# Fitting a minibinder to pyridoxine 5'-phosphate synthase

A helical leucine stands out at this site on pyridoxine 5'-phosphate synthase from Anaplasma marginale, with side chains from several parts of a 66-residue minibinder gathered around it. All structures and outcomes here are computed predictions, with nothing measured in a lab.

Target sequence: MQLGVNVDHVATLRNLRSTAYPDVVRIASKAVECGADFITVHLREDRRHIRDGDVFALKKHLAVPLNLEMAATREMLEIAKKVAPRYVCLVPEKREEITTESGVDAKGMFEILAPVVSDLRQSGIGVTLFIEPEKEQVDYAKKLCADKVELHVGAYCLSKSQGELERIANAAAYSHEQGMECHAGHGIDYGTAATIATIRHVSALNVGHFLICESLLHGVGSAVRNMKKIILEQRHNA

Starting binder: MEYTHTPEQERLIERFRQLLRDSGFSEAQIERLISVLRRVPDPKAQVRKMLGEFYPDAAVDAFLAQ

This is the structural model for those sequences.
Amino acid sequence: MQLGVNVDHVATLRNLRSTAYPDVVRIASKAVECGADFITVHLREDRRHIRDGDVFALKKHLAVPLNLEMAATREMLEIAKKVAPRYVCLVPEKREEITTESGVDAKGMFEILAPVVSDLRQSGIGVTLFIEPEKEQVDYAKKLCADKVELHVGAYCLSKSQGELERIANAAAYSHEQGMECHAGHGIDYGTAATIATIRHVSALNVGHFLICESLLHGVGSAVRNMKKIILEQRHNA
Amino acid sequence: MEYTHTPEQERLIERFRQLLRDSGFSEAQIERLISVLRRVPDPKAQVRKMLGEFYPDAAVDAFLAQ
């Protein structure tokens, strides 16, 4: 199982003081050294944390794939084509949100998403849709020709209910049946990572805010190594 | 075990809380970080440790000197 580290919150910390610190590329590089298999950043329309320069610098300097989260807009599409990240993850975006609170509605936004997915794929960029763990959303991600889905696991991470876990497991199995790679993200901590890592067909976790918070407590290296260890131990036992 | 802190130490803790809030940490994340400060005799030293990997010493010094 792979580990994606979202470093958006590093850019939030930097922007507070309008300074060069913390350095997003340096922190991302440390995460990679300590076990991150890919780095995720979300370039928002309002640039409230990650800025255009961060995305270009990460693409230039990282030894691992860059996963660019973005809204399905013309501006973001043109930026993605210039950056040429290994993957784009299409997410919904509302100006009032601090973080993404839900998955895209692949059915309701089909007509908006379809040309963006097509253009990205024609440009050689892999496409992930960030969706709720629902069969219908997986169906529409397949109809959109996405390469991957990332299941929004926030409801499970909040409640820890068996029912929410079963929704994730069922959507992951269905994504596999449809020939799409399946990731999980949003709200993951050490405990929920351990549980989600037992789900067959979830091939990667994306973890952001929790790891940056842990990095303040224990250092970036310790936080990332511990998460990677948990993920690997659960896969060997699953 | 929580320590009783001086008024100056309490002001530092509140500045750090506000830094975290302005940085977009959730209230749960803030409370977790602040709870660590409550459990140490020298919250200034702990804040320096937390910020040190992210910021150069001069920037941490400036924050702590407020």
């Amino acid at each position: 199982m792979q580990l994606g580290v979202n470093v958006d919150h590093v850019a939030t910390l930097r922007n507070l003081r309008s300074t060069a610190y913390p350095d997003v590329v340096r922190i991302a590089s440390k995460a990679v050294e300590c076990g991150a298999d890919f780095i995720t950043v979300h370039l928002r329309e309002d640039r409230r944390h990650i800025r255009d320069g961060d995305v270009f610098a990460l693409k230039k300097h990282l030894a691992v794939p860059l996963n660019l989260e973005m809204a399905a807009t013309r501006e973001m599409l043109e930026i993605a084509k210039k950056v040429a990240p290994r993957y784009v993850c299409l997410v919904p975006e509302k100006r009032e949100e601090i973080t993404t609170e839900s998955g895209v509605d692949a059915k309701g936004m089909f007509e908006i998403l379809a040309p963006v997915v097509s253009d990205l794929r024609q440009s050689g960029i892999g496409v992930t849709l960030f969706i709720e763990p629902e069969k219908e959303q997986v169906d529409y991600a397949k109809k959109l020709c996405a390469d991957k889905v990332e299941l929004h696991v926030g409801a499970y991470c909040l409640s820890k209910s068996q029912g929410e876990l079963e929704r994730i497991a069922n959507a992951a199995a269905y994504s596999h049946e449809q020939g799409m790679e399946c990731h999980a993200g949003h709200g993951i901590d050490y405990g929920t990572a351990a549980t989600i890592a037992t789900i067959r067909h979830v091939s990667a976790l994306n973890v952001g805010h929790f790891l940056i918070c842990e990095s303040l407590l224990h250092g970036v290296g310790s936080a990332v190594r511990n998460m990677k260890k948990i993920i690997l131990e659960q896969r060997h036992n699953a | 075990m929580e320590y009783t802190h001086t008024p100056e130490q309490e002001r530092l803790i509140e500045r750090f809380r506000q830094l975290l809030r302005d940085s977009g940490f959730s209230e749960a994340q803030i409370e977790r970080l602040i709870s660590v400060l409550r459990r140490v005799p020298d919250p200034k030293a702990q804040v320096r440790k937390m910020l040190g990997e992210f910021y150069p010493d001069a920037a941490v010094d400036a924050f702590l000197a407020q």

That leucine is target L216, met by binder L19, D22, F25, L33, M50 and F54. Nearby, binder Y55 and P56 rest against target Y21, and binder R32 forms a salt bridge with target E214. Each round mutates the incumbent, the best design so far.

## 1. D22W

Problem: For predicted binding, is D22W one to keep or toss?

Solution: Toss; predicted binding worsens. On binder helix 1, tryptophan lies against target L16 as aspartate does. Contacts elsewhere come and go, with binder F54 losing target I212, so the bulky ring may shift how the binder sits.

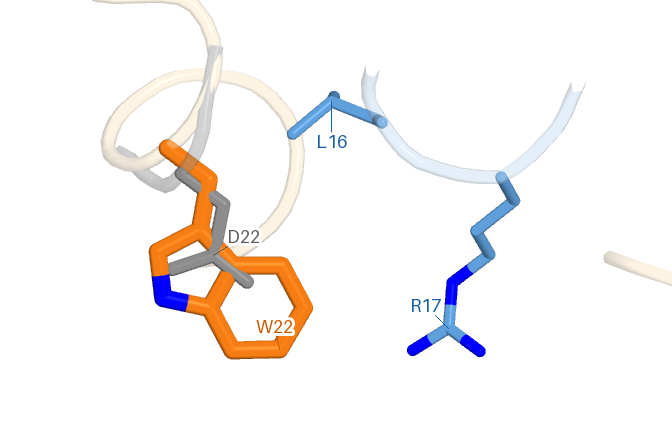
D22W is shown with the old side chain in gray, the new one in orange, and target L16 and R17 in blue. Dashes in these pictures mark polar contacts in a single prediction; only those that persist from model to model count as bonds in the text.

## 2. E53D and Y55F

Problem: Do E53D and Y55F improve modelled binding, or are they a liability?

Solution: Neither; the pair is predicted to be neutral and is set aside. On binder helix 3, D53 keeps the hydrogen bond to target V220's backbone and trades contact with G219 for a salt bridge to K30. Lacking a hydroxyl, binder loop residue F55 loses the hydrogen bond to target L13's backbone but adds nonpolar contact with L13 and L16. These exchanges may cancel.

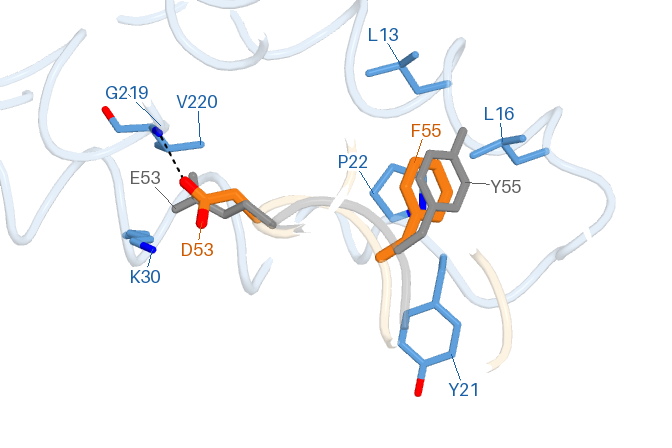
E53D and Y55F are shown with target L13, L16, Y21, P22, K30 and V220.

## 3. Q46R and E53D

Problem: Is Q46R with E53D an upgrade?

Solution: Yes, a predicted upgrade, and both enter the incumbent. Q46, on binder helix 3, has no lasting contact with the target, whereas the longer arginine hydrogen-bonds to the backbone of target L217. Binder D53 retains its bond to target V220 but loses packing there and at G219. Arginine's reach is a plausible cause, though this round cannot separate the mutations.

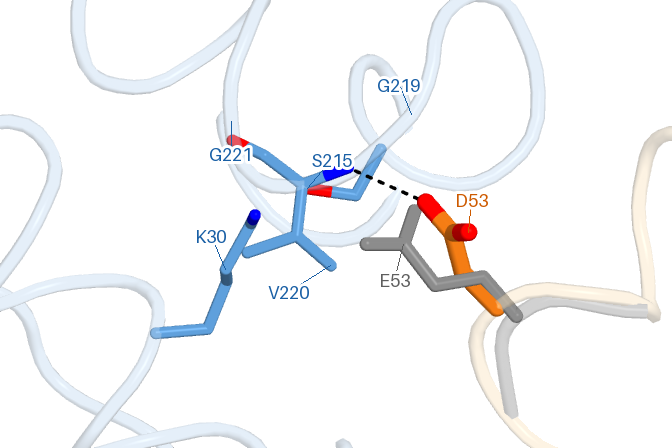
E53D is shown with target K30, S215, G219, V220 and G221.

## 4. M50F and F63Y

Problem: With M50F and F63Y in the binder, would the modelled complex be more or less stable?

Solution: About equally stable in the prediction, so neither stays. On binder helix 3, F50 preserves methionine's contact with target L216 and extends to L217. On helix 4, either ring at position 63 meets target R17. Binder V36 meanwhile loses target L217, perhaps offsetting the gain.

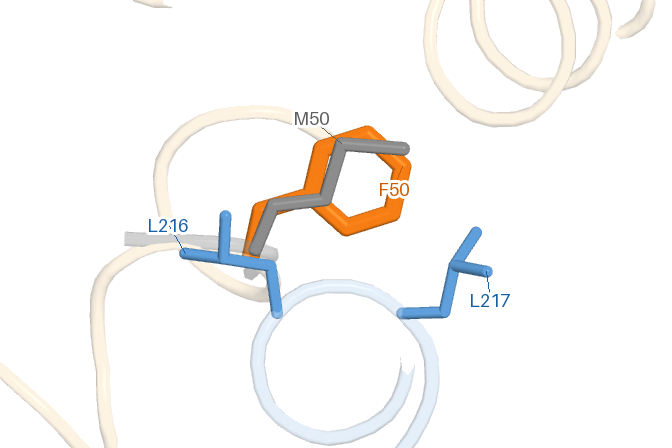
M50F is shown with target L216 and L217.

## 5. D53S and F54W

Problem: Do D53S and F54W give better predicted affinity than the incumbent has?

Solution: No, far poorer predicted affinity, and the binder cannot be placed reliably. In the incumbent's helix 3, D53 bonds to target V220, and F54 nestles among target L13, P22, I212, S215, L216 and V220. Tryptophan may overfill this pocket, or serine may forfeit the bond; neither can be blamed alone.

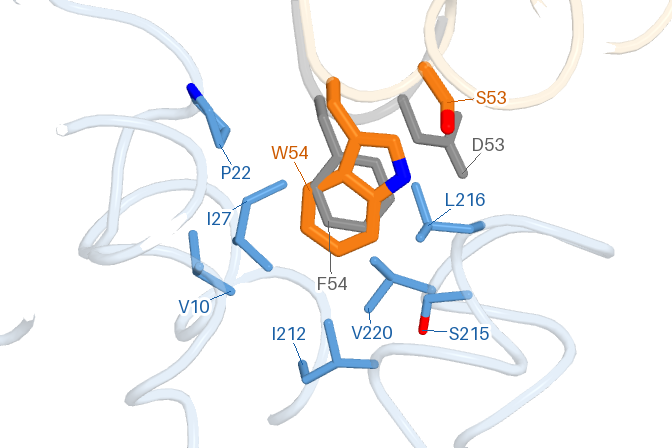
D53S and F54W are shown with target P22, I27, I212, L216 and V220.

## 6. D22E

Problem: Which word fits the D22E variant's predicted binding: stronger or weaker?

Solution: Neither; it is predicted to be about equal, and the incumbent stands. The longer acid exchanges contact with target L16 for a salt bridge to R17. Binder F25 loses target I212 and binder Y55 loses its bond to target L13, which may balance any benefit from pairing the charges.

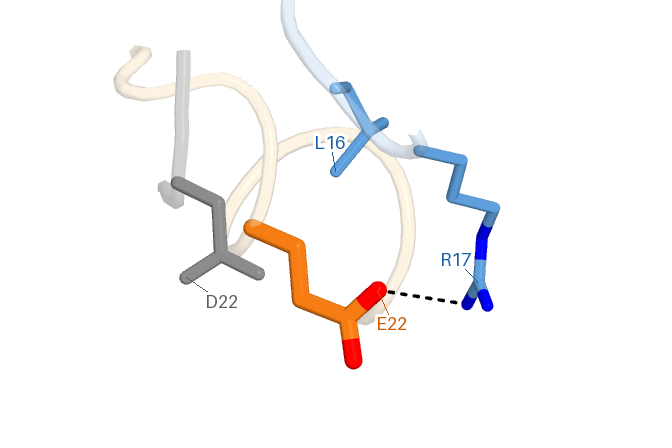
D22E is shown with target L16 and R17.

## 7. R46Q

Problem: R46Q: keep or toss, as far as computed binding goes?

Solution: Toss; computed binding probably worsens. Restoring glutamine removes the hydrogen bond to target L217's backbone, and new bonds from binder G24 and Q29 to target H209 apparently do not compensate. This reversal tentatively supports arginine as the useful mutation in round 3.

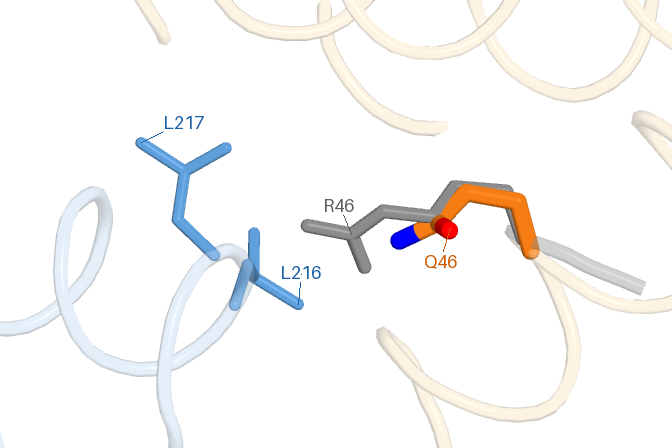
R46Q is shown with target L216 and L217.

## 8. Q29T

Problem: Does Q29T improve predicted binding, or is it a liability?

Solution: Neither; it is predicted to be neutral, so Q29 remains. On binder helix 2, threonine keeps the contact with target C213 and adds H209. This position appears to accept a shorter polar side chain without profiting from it.

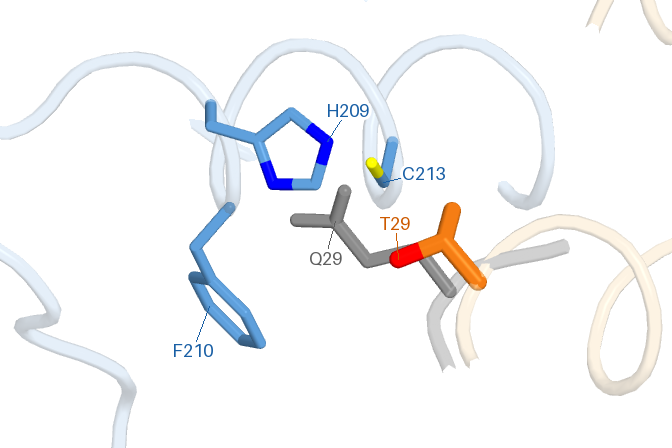
Q29T is shown with target H209, F210 and C213.

## 9. F54I

Problem: Is F54I an upgrade?

Solution: No, a predicted downgrade, and F54 stays. Isoleucine holds target L13 and L216 and picks up I27, but gives up P22, I212, S215 and V220. Being hydrophobic seems insufficient here: a compact, branched side chain cannot span the pocket as the phenyl ring does.

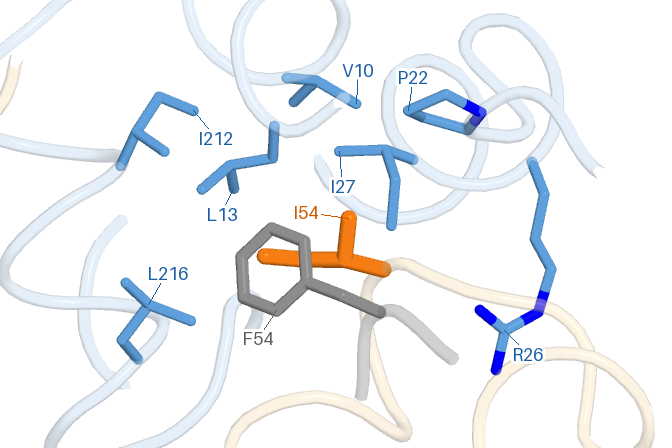
F54I is shown with target L13, P22, I27, I212 and L216.

## 10. Q29E

Problem: If Q29E goes into the binder, is the modelled complex more or less stable?

Solution: About equally stable, as modelled, and the incumbent is unchanged. Glutamate stays against target C213 and hydrogen-bonds to H209, while binder F25 loses target I212. The new bond may earn little because polar groups must shed water to form it.

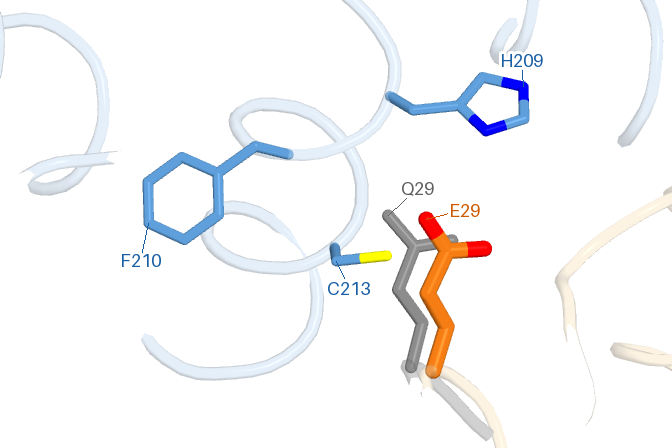
Q29E is shown with target H209, F210 and C213.

## 11. Q29I and P56M

Problem: Are Q29I and P56M expected to give better affinity than the incumbent has?

Solution: No, expected affinity is far poorer, and both are dropped. Binder I29 meets target H209 and C213, much like the tolerated threonine. In the binder loop, M56 touches target A20 in place of proline's partner, Y21. Losing proline's rigidity may unsettle the loop, but neither mutation is tested alone.

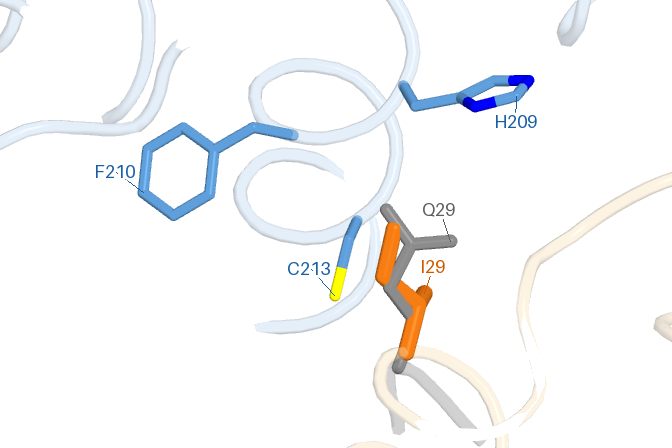
Q29I is shown with target H209, F210 and C213.

## 12. M50L

Problem: Stronger or weaker: which describes the M50L variant's predicted binding?

Solution: Far weaker in the prediction, so M50 stays. Methionine lies against target L216, but the variant yields no trustworthy arrangement to compare. Since phenylalanine is tolerated in round 4, size is an unlikely explanation; leucine's forked tip may fit badly where a flexible chain or flat ring can settle.

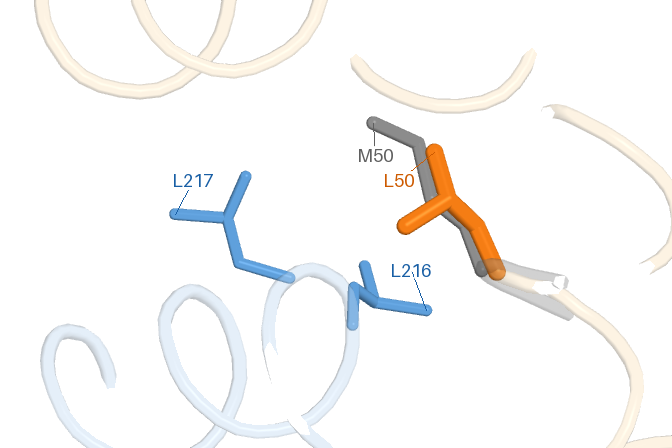
M50L is shown with target L216 and L217.

## 13. D22E and V36A

Problem: D22E with V36A: keep or toss, judging by predicted binding?

Solution: Keep; predicted binding improves, and both join the incumbent. Binder E22 now rests on target L16 as aspartate does, while A36 on helix 2 only grazes target L217, which valine contacts more fully. D22E alone is neutral in round 6, pointing to V36A or the combination. The contacts do not explain the gain.

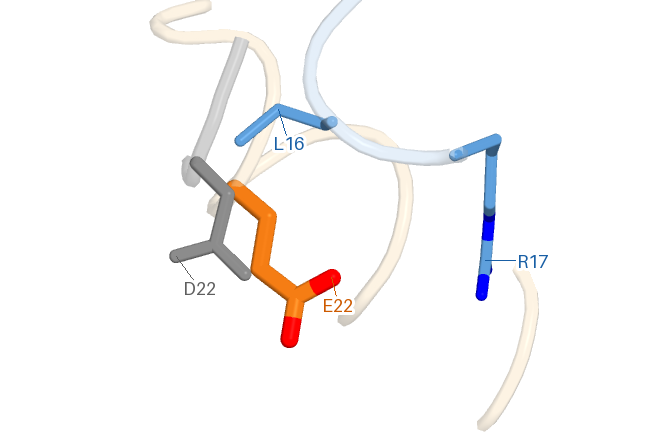
D22E is shown with target L16 and R17.

## 14. V60I

Problem: Does V60I improve computed binding, or is it a liability?

Solution: It improves computed binding and is carried forward. Neither side chain, on binder helix 4, makes persistent contact with the target. The extra methyl group might improve the binder's internal packing, though the interface offers no direct explanation.

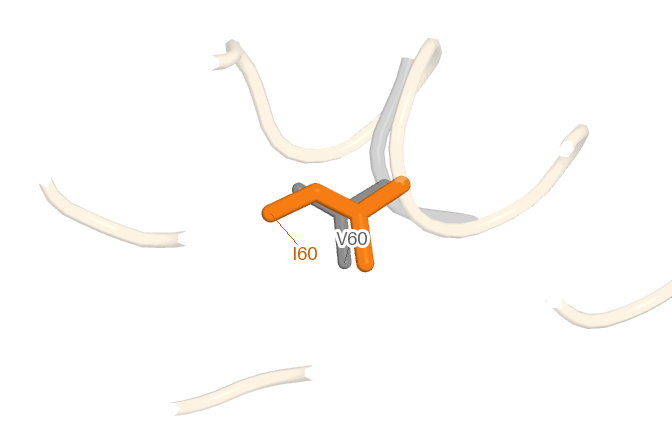
V60I is shown, with no target residue close enough to draw.

## 15. L20V

Problem: Is L20V an upgrade?

Solution: Yes, a slight predicted upgrade, and it is kept. On binder helix 1, leucine and the smaller valine both merely brush target L216, so the contacts leave this small gain unexplained.

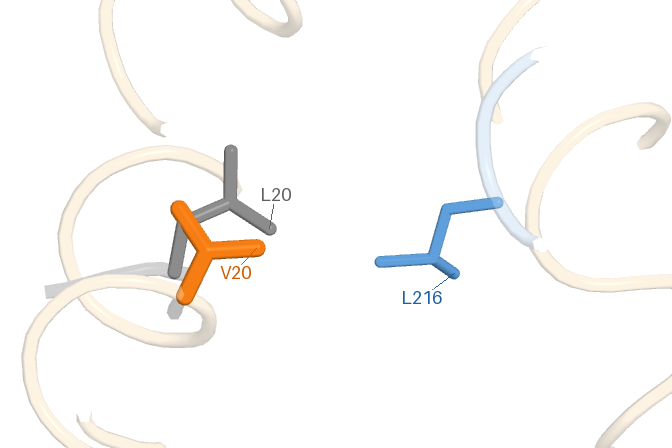
L20V is shown with target L216.

## The resulting binder

The best design carries L20V, D22E, V36A, Q46R, E53D and V60I. It is predicted to bind far better than the starting design, with moderate confidence in its interface.

Final binder: MEYTHTPEQERLIERFRQLVRESGFSEAQIERLISALRRVPDPKARVRKMLGDFYPDAAIDAFLAQ

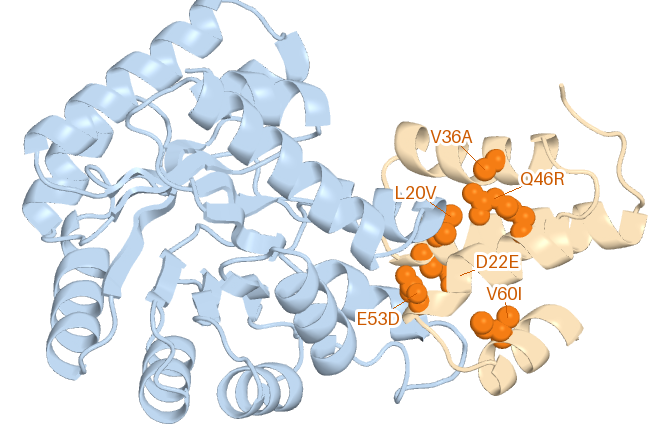
The final complex shows the target in pale blue, the binder in pale orange, and side chains that differ from the start as orange spheres.

## What this target wants

The predictions favor a hydrophobic core of binder F25, L33, M50 and F54 around target L216, with binder Y55 and P56 covering target Y21. Shape appears to matter: phenylalanine fares best of the residues tried at 54, while 50 accepts methionine or, apparently, phenylalanine. The roles of F25 and L33 rest on contacts alone.

Around that core, the predictions probably favor a long hydrogen-bond donor, arginine, at binder 46 to reach target L217's backbone. In the final model, binder D53 engages target K30 and the V220 backbone, and binder R32 pairs with target E214. Position 29 accepts glutamine, threonine or glutamate about equally. Gains also accompany modest size changes at binder 20, 36 and 60, whose final side chains have little or no target contact.

The predictions argue against tryptophan at 22, leucine at 50 and isoleucine at 54, and against the pairs D53S with F54W and Q29I with P56M.